Interviewer: What surface does this nanobody cover on TipA, a transcriptional activator from actinomycetes?

Designer: A mostly helical patch near the N-terminus, where a tryptophan and small aliphatic side chains lie among acidic residues, with a loop at one edge. The structures are models, and every verdict on binding comes from calculation, not experiment.

Interviewer: Here are the sequences, numbered straight along each chain, without an antibody scheme.

Target: MTSMVDSEIDGDATVGVAAEVLGLTVRTLHHWDEIGLASPSRRTPAGYRLYTWDDLERLGRVVAYREAGLTLDAIRDVLDDATTEIGSTLREQRARLAERIHDLQQLDERLERMTDAHERGILMSDDEQREAFGEDWDPQQSRAARFVWGGSKQWAQFAEHSASRSQSQWRALSEAMSTLQRDLADAVRRSVKPGSQEADDLAERHRELFSNFFPLTRQMQVCLARMFEADPGFASYYNGIGDGLSTWFRQSIDESARHHGIDPDTATWE

Starting nanobody: DVQLQASGGGSVQAGGSLRLSCVASQNLSPGSILGWYRQVPGSQRERVALIFLRGAYYAGSVEGRFTISRDNAKNSIYLQMNNLKPEDSAVYYCRAHDGGDYWGQGTQVTVSS

Predicted complex (target, then binder):
């Protein structure tokens, strides 16, 4: 009587013990037994599975290879086949792992750029910014904007776009903005009327171009135009490009908004 | 062959703590299965805890109170026993399975009411 009890104490794990120590489910252990991948070597008199310590070692190897990404069939071959065939299987799995590591490194680099853009706005060096935006550009401007905007949804959206934008894309955006400013100045010189098709087209070009920083709705555009007209610095900048431009453009944006069913006097930042 | 030397037993009042140690005569591989068992005279030896890879098992009677651990640098396995009860009194045996199956000589734990 003592010898049968002693042998069970000496090493055998029930399916519950094996599952717990290996972090597996009982269902998984049953499945691996059913498919012949890892079977208990012994049973209780009642017929319950008993895993010897050698059985637990085999289960540990199955877990390790599965975590490494091998299929169950590949694991069976590795565990039960002659050692001369394992090398090609392991080399193939290492190649897959190397590809996954590369993908994760690319993701990590994207996250680093997004973090940096959230902290700094524009990722280009100061010299690269001057090449893209002009020699009079002050690279500190985007960093100062973080003080004002840094908790806003718009700053997060701007940072996301900035993180993926190259120097050549920044230059193209700067050139498009300069072209728009010249066209606005020309429209003011020609006395183009706010609410005309030409003024509406210019307002829409501005909205589309500005949306490269964050999505700009027509209501938001109205709010921006009024803020820029009201602020002496921005108003002075626009009026330097063309006499009366700050007021003319605000009026043109108001009329464009009306044509799209928006009351500019009640527009909100939405 | 691996020899296991168990120590750290002794007498303690209920609610107290003890830390059992088991030192192996050779390095134990990272894939070793390590455990603690206990036996009261006249009773069968019972599994108290196992540690294998990154997982552990504990008997229901000790879960939450006992912690098994290993220190590969010292070739040692440990059983931290907290909130001890009189029914924990037993001879405690360590066990290692590492290419073979090895048992320590036991260390007595006595918990007084």
């Amino acid at each position: 009587m003592t010898s049968m009890v002693d042998s069970e104490i000496d090493g055998d794990a029930t399916v519950g013990v094996a599952a717990e120590v290996l972090g597996l489910t009982v269902r998984t252990l049953h499945h691996w037994d059913e498919i012949g991948l890892a079977s208990p070597s012994r049973r209780t008199p009642a017929g319950y599975r008993l895993y010897t310590w050698d059985d637990l070692e085999r289960l540990g190897r199955v877990v390790a290879y599965r975590e490494a990404g091998l299929t169950l069939d590949a694991i069976r071959d590795v565990l039960d086949d002659a050692t001369t065939e394992i090398g090609s299987t392991l080399r193939e799995q290492r190649a897959r792992l190397a590809e996954r590591i590369h993908d994760l490194q690319q993701l990590d680099e994207r996250l680093e750029r997004m973090t940096d853009a959230h902290e700094r706005g524009i990722l280009m060096s100061d010299d690269e910014q001057r090449e893209a935006f002009g020699e009079d550009w002050d690279p500190q401007q985007s960093r100062a904007a973080r003080f004002v905007w840094g908790g806003s949804k718009q700053w997060a959206q701007f940072a996301e776009h900035s993180a993926s934008r190259s120097q050549s894309q920044w230059r193209a955006l700067s050139e498009a903005m300069s072209t728009l400013q010249r066209d606005l100045a020309d429209a003011v010189r020609r006395s183009v009327k706010p609410g005309s098709q030409e003024a509406d087209d210019l307002a829409e070009r501005h909205r589309e171009l500005f949306s490269n920083f964050f999505p700009l709705t027509r209501q938001m555009q109205v709010c921006l135009a009024r803020m820029f007209e009201a602020d002496p610095g921005f108003a002075s900048y626009y009026n330097g490009i063309g006499d009366g431009l700050s007021t003319w453009f605000r009026q043109s944006i108001d009329e464009s908004a009306r044509h799209h069913g928006i009351d500019p006097d009640t527009a909100t930042w939405e | 062959d691996v020899q296991l030397q168990a120590s750290g037993g002794g007498s303690v009042q209920a609610g107290g703590s003890l830390r059992l140690s088991c030192v192996a005569s050779q390095n134990l591989s990272p894939g070793s299965i390590l455990g603690w068992y206990r036996q009261v005279p006249g009773s069968q030896r019972e599994r108290v805890a196992l540690i294998f890879l990154r997982g552990a098992y504990y008997a229901g009677s000790v879960e939450g109170r006992f912690t098994i651990s290993r220190d590969n640098a010292k070739n040692s396995i440990y059983l931290q026993m907290n909130n001890l009860k009189p029914e924990d009194s037993a001879v405690y045996y360590c066990r290692a399975h590492d290419g073979g199956d090895y048992w320590g000589q036991g260390t007595q734990v006595t918990v007084s009411s």

Where do they meet?

Designer: The binder's I33, L50, R95 and H97 surround target W53. Its F52 lies against target V21, L22, L56 and G60, and its R54 forms a salt bridge with target E67. Mutations are always in the binder, and each mutant is compared with the template, the best design so far.

Interviewer: What do G31M in CDR1, G55E and Y57I in CDR2, and D101L in CDR3 do?

Designer: Predicted binding is far weaker. The mutant has no reliable docked pose, so its contacts are unknown. Binder Y57 rests on target V17 and E20 in the template, and a glutamate at nearby position 55 may be unwelcome beside that acid.

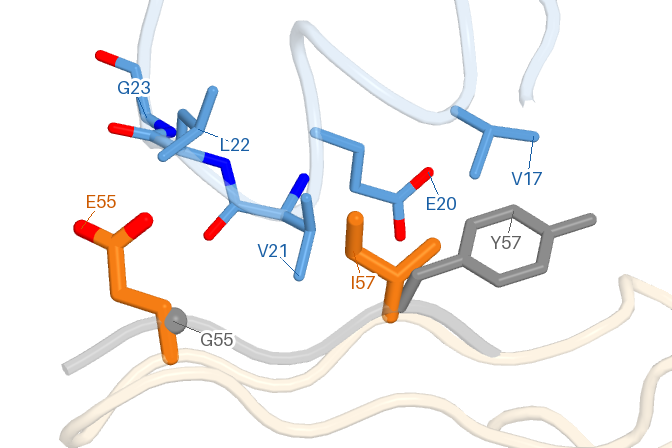
Y57I and G55E overlaid on the template pose near target V17, E20 and V21, with old side chains gray, new ones orange and target residues blue. In every panel, a dashed line is a polar contact in that particular model; the discussion ignores those that don't recur across predictions.

Interviewer: And A56T in CDR2, with H97R and G100N in CDR3?

Designer: That mutant ranks lower, and its placement is uncertain. Of the three original residues, only H97 has a substantial contact, with target W53. Losing that ring may matter, but the mutations cannot be separated.

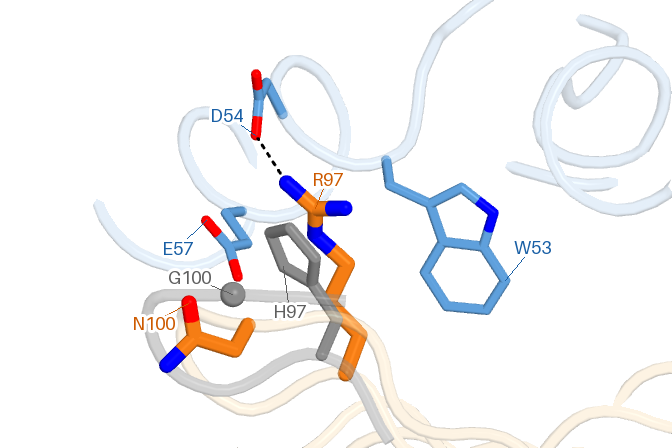
H97R and G100N near target W53, D54 and E57.

Interviewer: How about G55F, R95N and H97M?

Designer: They underperform badly in silico, with no convincing pose. In the template, CDR3's R95 and H97 both lean on target W53, and R95 hydrogen-bonds to the backbone of target D10. Asparagine is probably too short to do both jobs.

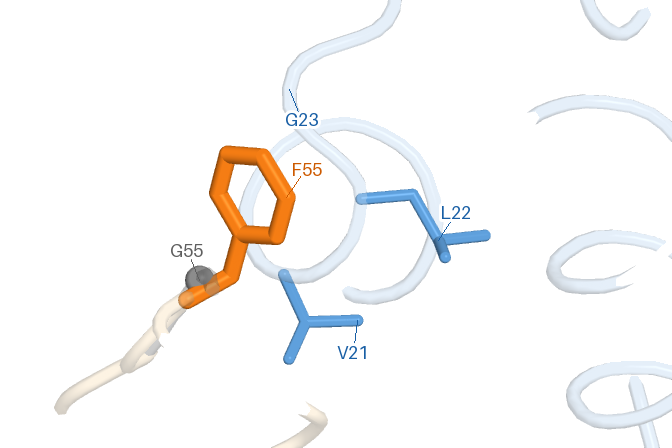
G55F overlaid on the template pose near target V21, L22 and G23.

Interviewer: What about R54K and G55A in CDR2, plus R95V?

Designer: The set is predicted to be strongly deleterious, and the complex is unresolved. Lysine keeps the charge that pairs with target E67, so I suspect the other two more: valine lacks arginine's reach, and glycine may allow a turn that alanine strains.

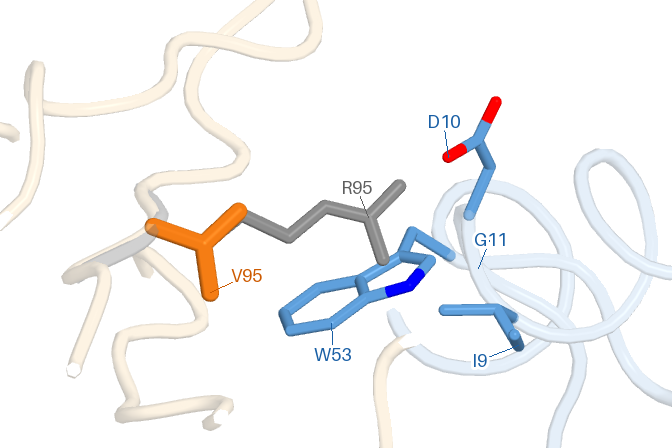
R95V overlaid on the template pose near target D10, G11 and W53.

Interviewer: Suppose CDR1 takes I33R and L34Y, and CDR2 takes Y57F and Y58L?

Designer: Predicted binding is weaker, with no dependable pose. Binder I33 sits against target W53 and L56, a greasy spot that may resist a charge. Y57F also removes a hydroxyl near target E20, while the original L34 and Y58 make little or no contact.

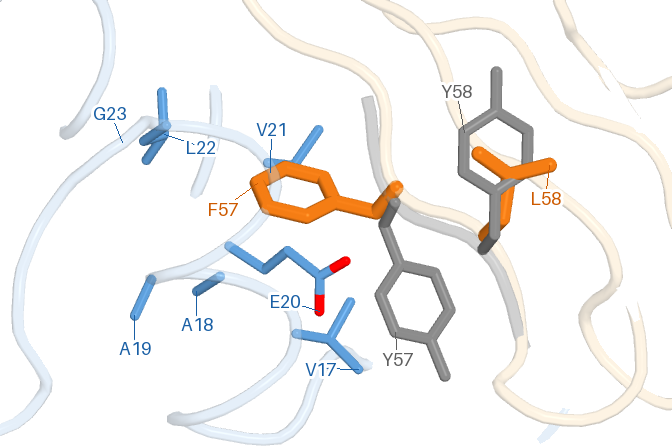
Y57F and Y58L overlaid on the template pose near target V17, E20 and V21.

Interviewer: What happens with S32A, F52D and H97K, one in each CDR?

Designer: The mutant ranks lower and cannot be positioned with confidence. Binder S32 has no lasting contact, but F52 covers the hydrophobic patch around target V21, L22 and L56. Burying an aspartate there would plausibly cost its hydration with nothing in return.

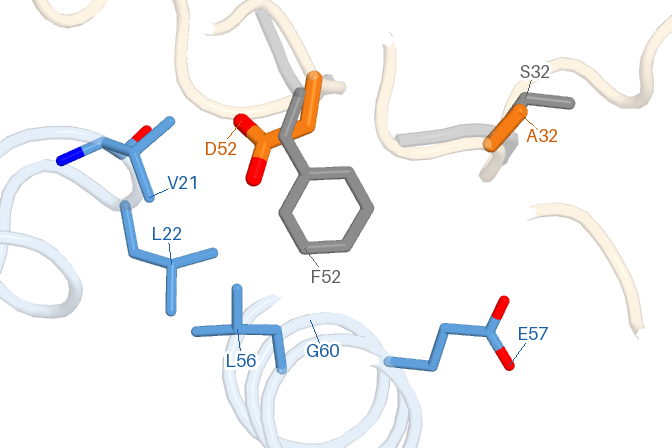
F52D and S32A overlaid on the template pose near target V21, L22 and L56.

Interviewer: And I33D with R54H, A56Y and Y57R?

Designer: It ranks far lower, again without a trustworthy pose. Aspartate would bring charge against target W53 and L56, and histidine, shorter and mostly neutral, is unlikely to keep the salt bridge to target E67. Either could contribute.

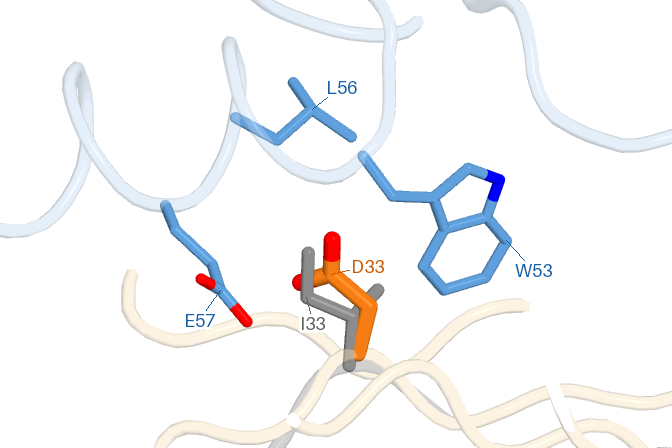
I33D overlaid on the template pose near target W53, L56 and E57.

Interviewer: What comes of G55V, A56L and R95L?

Designer: Much weaker predicted binding, and no settled geometry. Binder G55 and A56 only graze target V21, so there may be little room for branched side chains. Leucine at 95 also cannot supply arginine's hydrogen bond to the target loop.

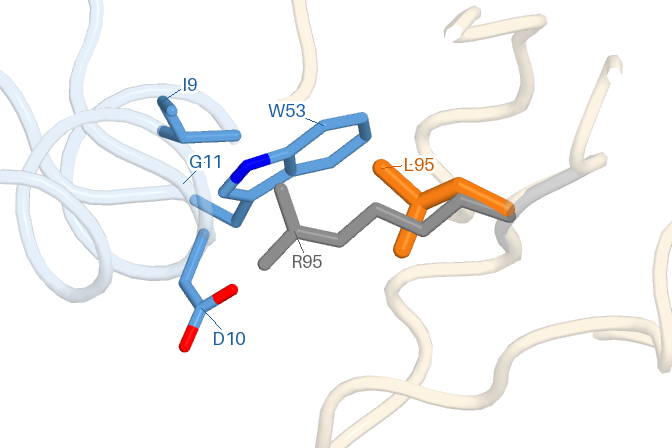
R95L overlaid on the template pose near target D10, G11 and W53.

Interviewer: How do I33P, A56T, Y57N and H97Y fare?

Designer: They outperform the template in silico, and this mutant replaces it. Binder P33 keeps the contacts with target W53 and L56 and adds E57. Binder Y97 spreads from target W53 onto D54 and E57, hydrogen-bonding to D54. Binder N57 stays on target V17 and now hydrogen-bonds to E20, while T56 remains peripheral.

Framework Y37 also gains a hydrogen bond to target W53. Nonpolar packing with polar groups facing the acids seems to suit this surface, though no single mutation can take the credit.

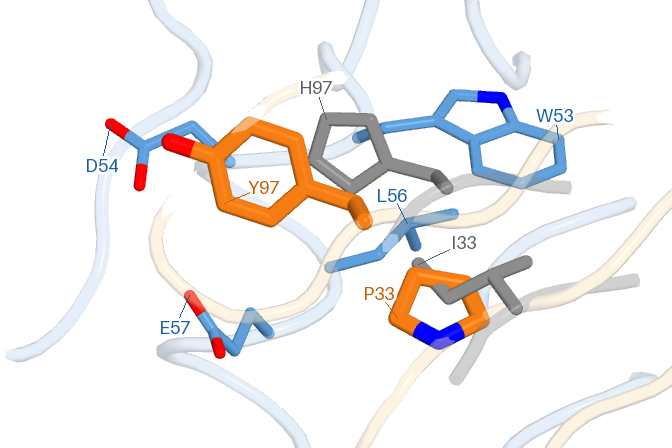
I33P and H97Y near target W53, D54, L56 and E57.

Interviewer: On that template, what do R54V, G55S and Y97A give?

Designer: A far lower rank, with no credible pose. The template's R54 pairs with target E67, its R54 and G55 make backbone hydrogen bonds to target V21, and its Y97 covers target W53. Valine cannot form the salt bridge, and alanine gives up the whole ring.

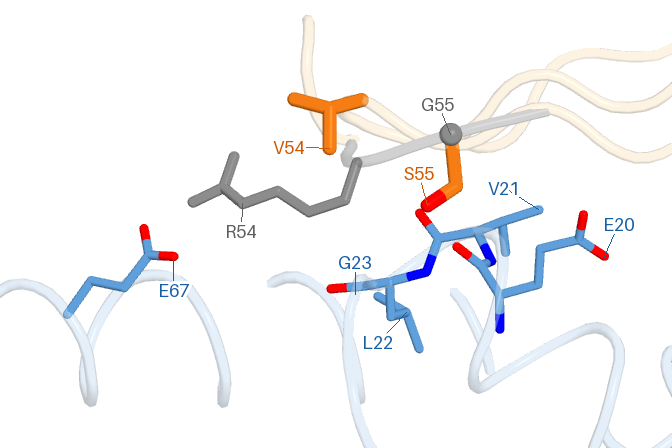
R54V and G55S overlaid on the template pose near target V21, L22 and E67.

Interviewer: What about G31F in CDR1, with I51T and F52I in CDR2?

Designer: Predicted binding is far stronger, making this the new template. Where binder G31 only brushed target E57, F31 lies on target G60, R61 and A64. Glycine and alanine leave a low stretch of helix that a ring can plausibly cover.

Binder I52 keeps target V21, L22 and L56 but releases G60, perhaps making room for F31. Binder T51 just skims target V21. The gain belongs to the three together, and comes although binder R54 loses its backbone bond to target V21.

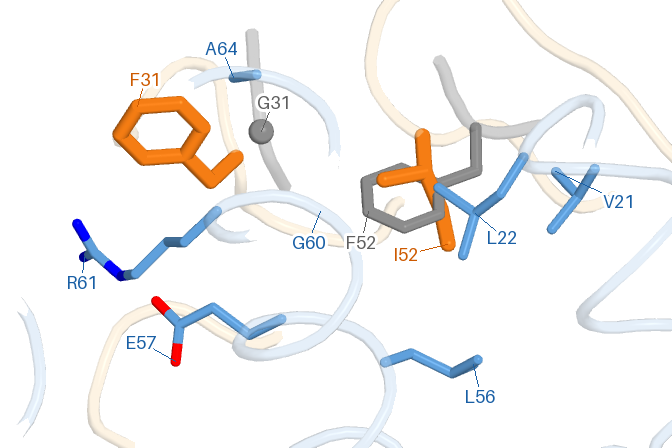
F52I and G31F near target V21, L22, L56, G60, R61 and A64.

Interviewer: And F31Y, P33W and G35E, all in CDR1?

Designer: They are predicted to be severely deleterious, leaving the pose in doubt. Tryptophan may overfill the space P33 occupies against target W53, L56 and E57, and G35E adds charge close to target W53. The tyrosine's own effect is unknown.

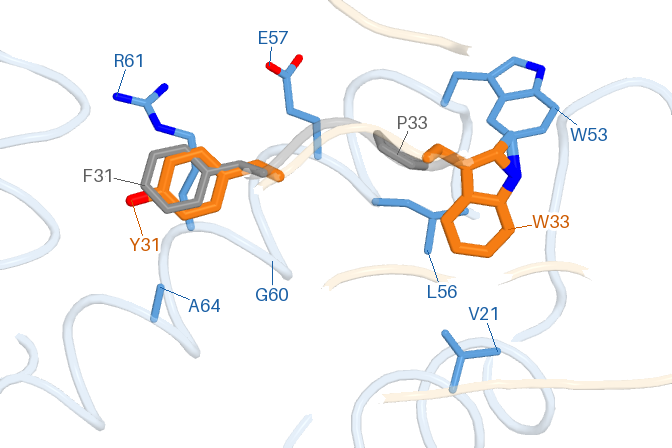
F31Y and P33W near target W53, L56, G60 and A64.

Interviewer: What do I52L and L53G in CDR2 do alongside Y97R and G100R?

Designer: The mutant underperforms in silico. Binder L52 keeps the same partners, and R97 forms salt bridges with target D54 and E57, while R100 finds no stable partner. But L53G removes packing on target G60, V63 and A64, and the new charge pairs may not repay that loss.

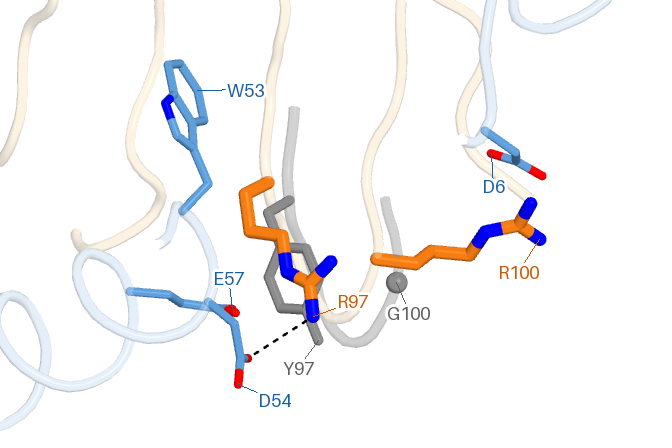
Y97R and G100R near target W53, D54 and E57.

Interviewer: How about F31W, L34I, L53F and A96V?

Designer: The combination is predicted to be neutral, so the template stays. Binder W31 adds target E57 to the existing contacts, F53 covers the same residues as leucine, and I34 and V96 remain at the fringe of target W53. The salt bridge from binder R54 to target E67 disappears, so gains and losses may cancel.

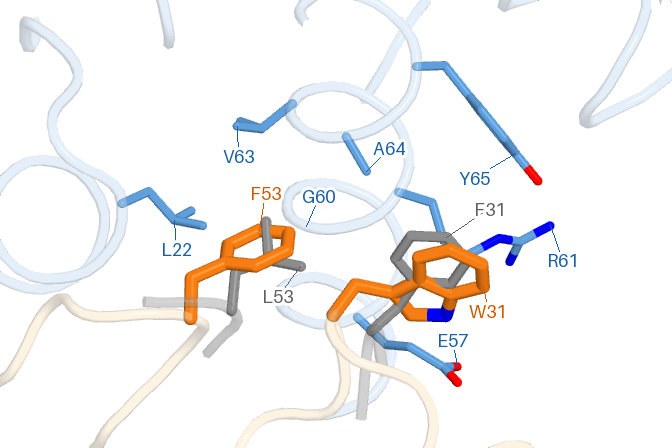
F31W and L53F near target E57, G60, R61, V63 and A64.

Interviewer: And F31Q, P33I and R54N?

Designer: Predicted binding is much weaker. Binder Q31 and I33 touch the same target residues as their predecessors, but N54 loses target E67, and binder Y37 and I52 lose packing on target W53 and L56, respectively. The previous mutant loses that bridge without falling in rank, so a poorer fit in CDR1 may matter too.

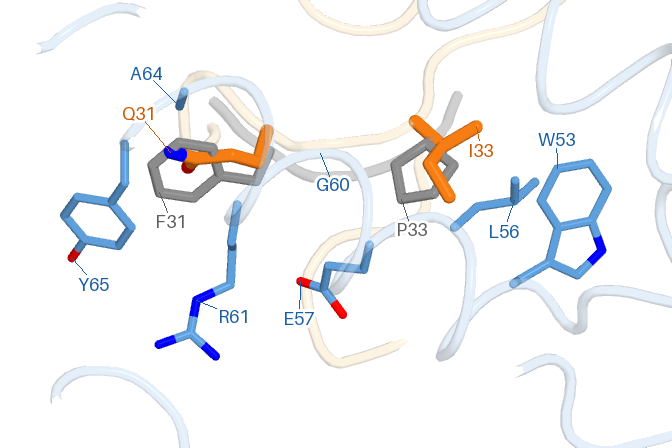
F31Q and P33I near target W53, L56, G60, R61 and A64.

Interviewer: What about L34F, G55D and Y97N?

Designer: That mutant ranks far lower. Binder F34 stays marginal, D55 now presses on target V21 and L22, and N97 still touches target W53 while hydrogen-bonding to D54 and E57. An acid against hydrophobic residues and the missing ring are plausible costs, despite the new bonds.

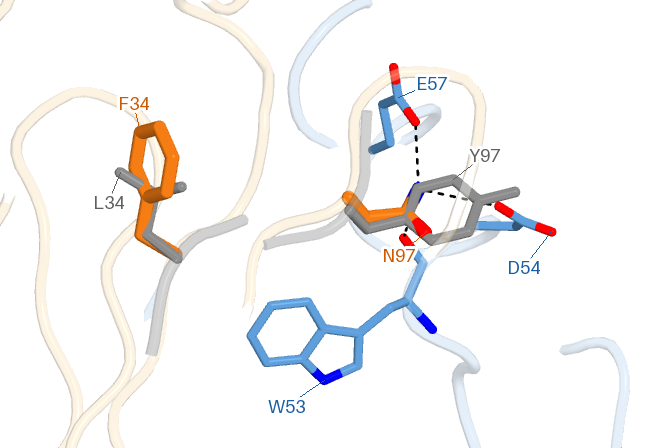
Y97N and L34F near target W53, D54 and E57.

Interviewer: Which design is best overall?

Designer: The one carrying G31F, I33P, I51T, F52I, A56T, Y57N and H97Y. It ranks far higher than the start, and its interface is modelled with confidence.

Final nanobody: DVQLQASGGGSVQAGGSLRLSCVASQNLSPFSPLGWYRQVPGSQRERVALTILRGTNYAGSVEGRFTISRDNAKNSIYLQMNNLKPEDSAVYYCRAYDGGDYWGQGTQVTVSS

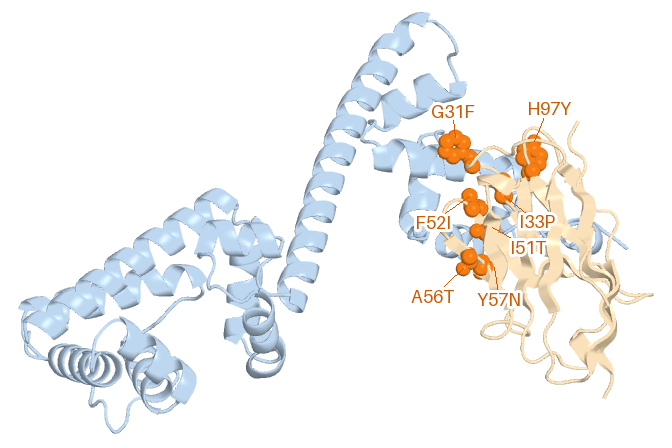
The final complex, with the target pale blue, the binder pale orange and side chains that differ from the start as orange spheres.

Interviewer: So what does this target want from a binder?

Designer: The predictions favor broad nonpolar coverage with polar partners at the rim. Target W53 is enclosed by binder P33, Y37, L50, R95 and Y97, suggesting a compact residue at 33, a long arginine at 95 and an aromatic at 97. Binder 52 suits a hydrophobe against target V21, L22 and L56. An aromatic at binder 31 and leucine or phenylalanine at 53 cover the helix around target G60 and A64. At the rim, binder N57 hydrogen-bonds to target E20, and binder R54 pairs with target E67.

The predictions argue against charges on the hydrophobic patches and against stripping the side chains at binder 53 or 97. Every mutant replacing binder G55 or R95 ranks far lower, so both are best kept. All these mutations come in groups, however, so each preference remains an inference.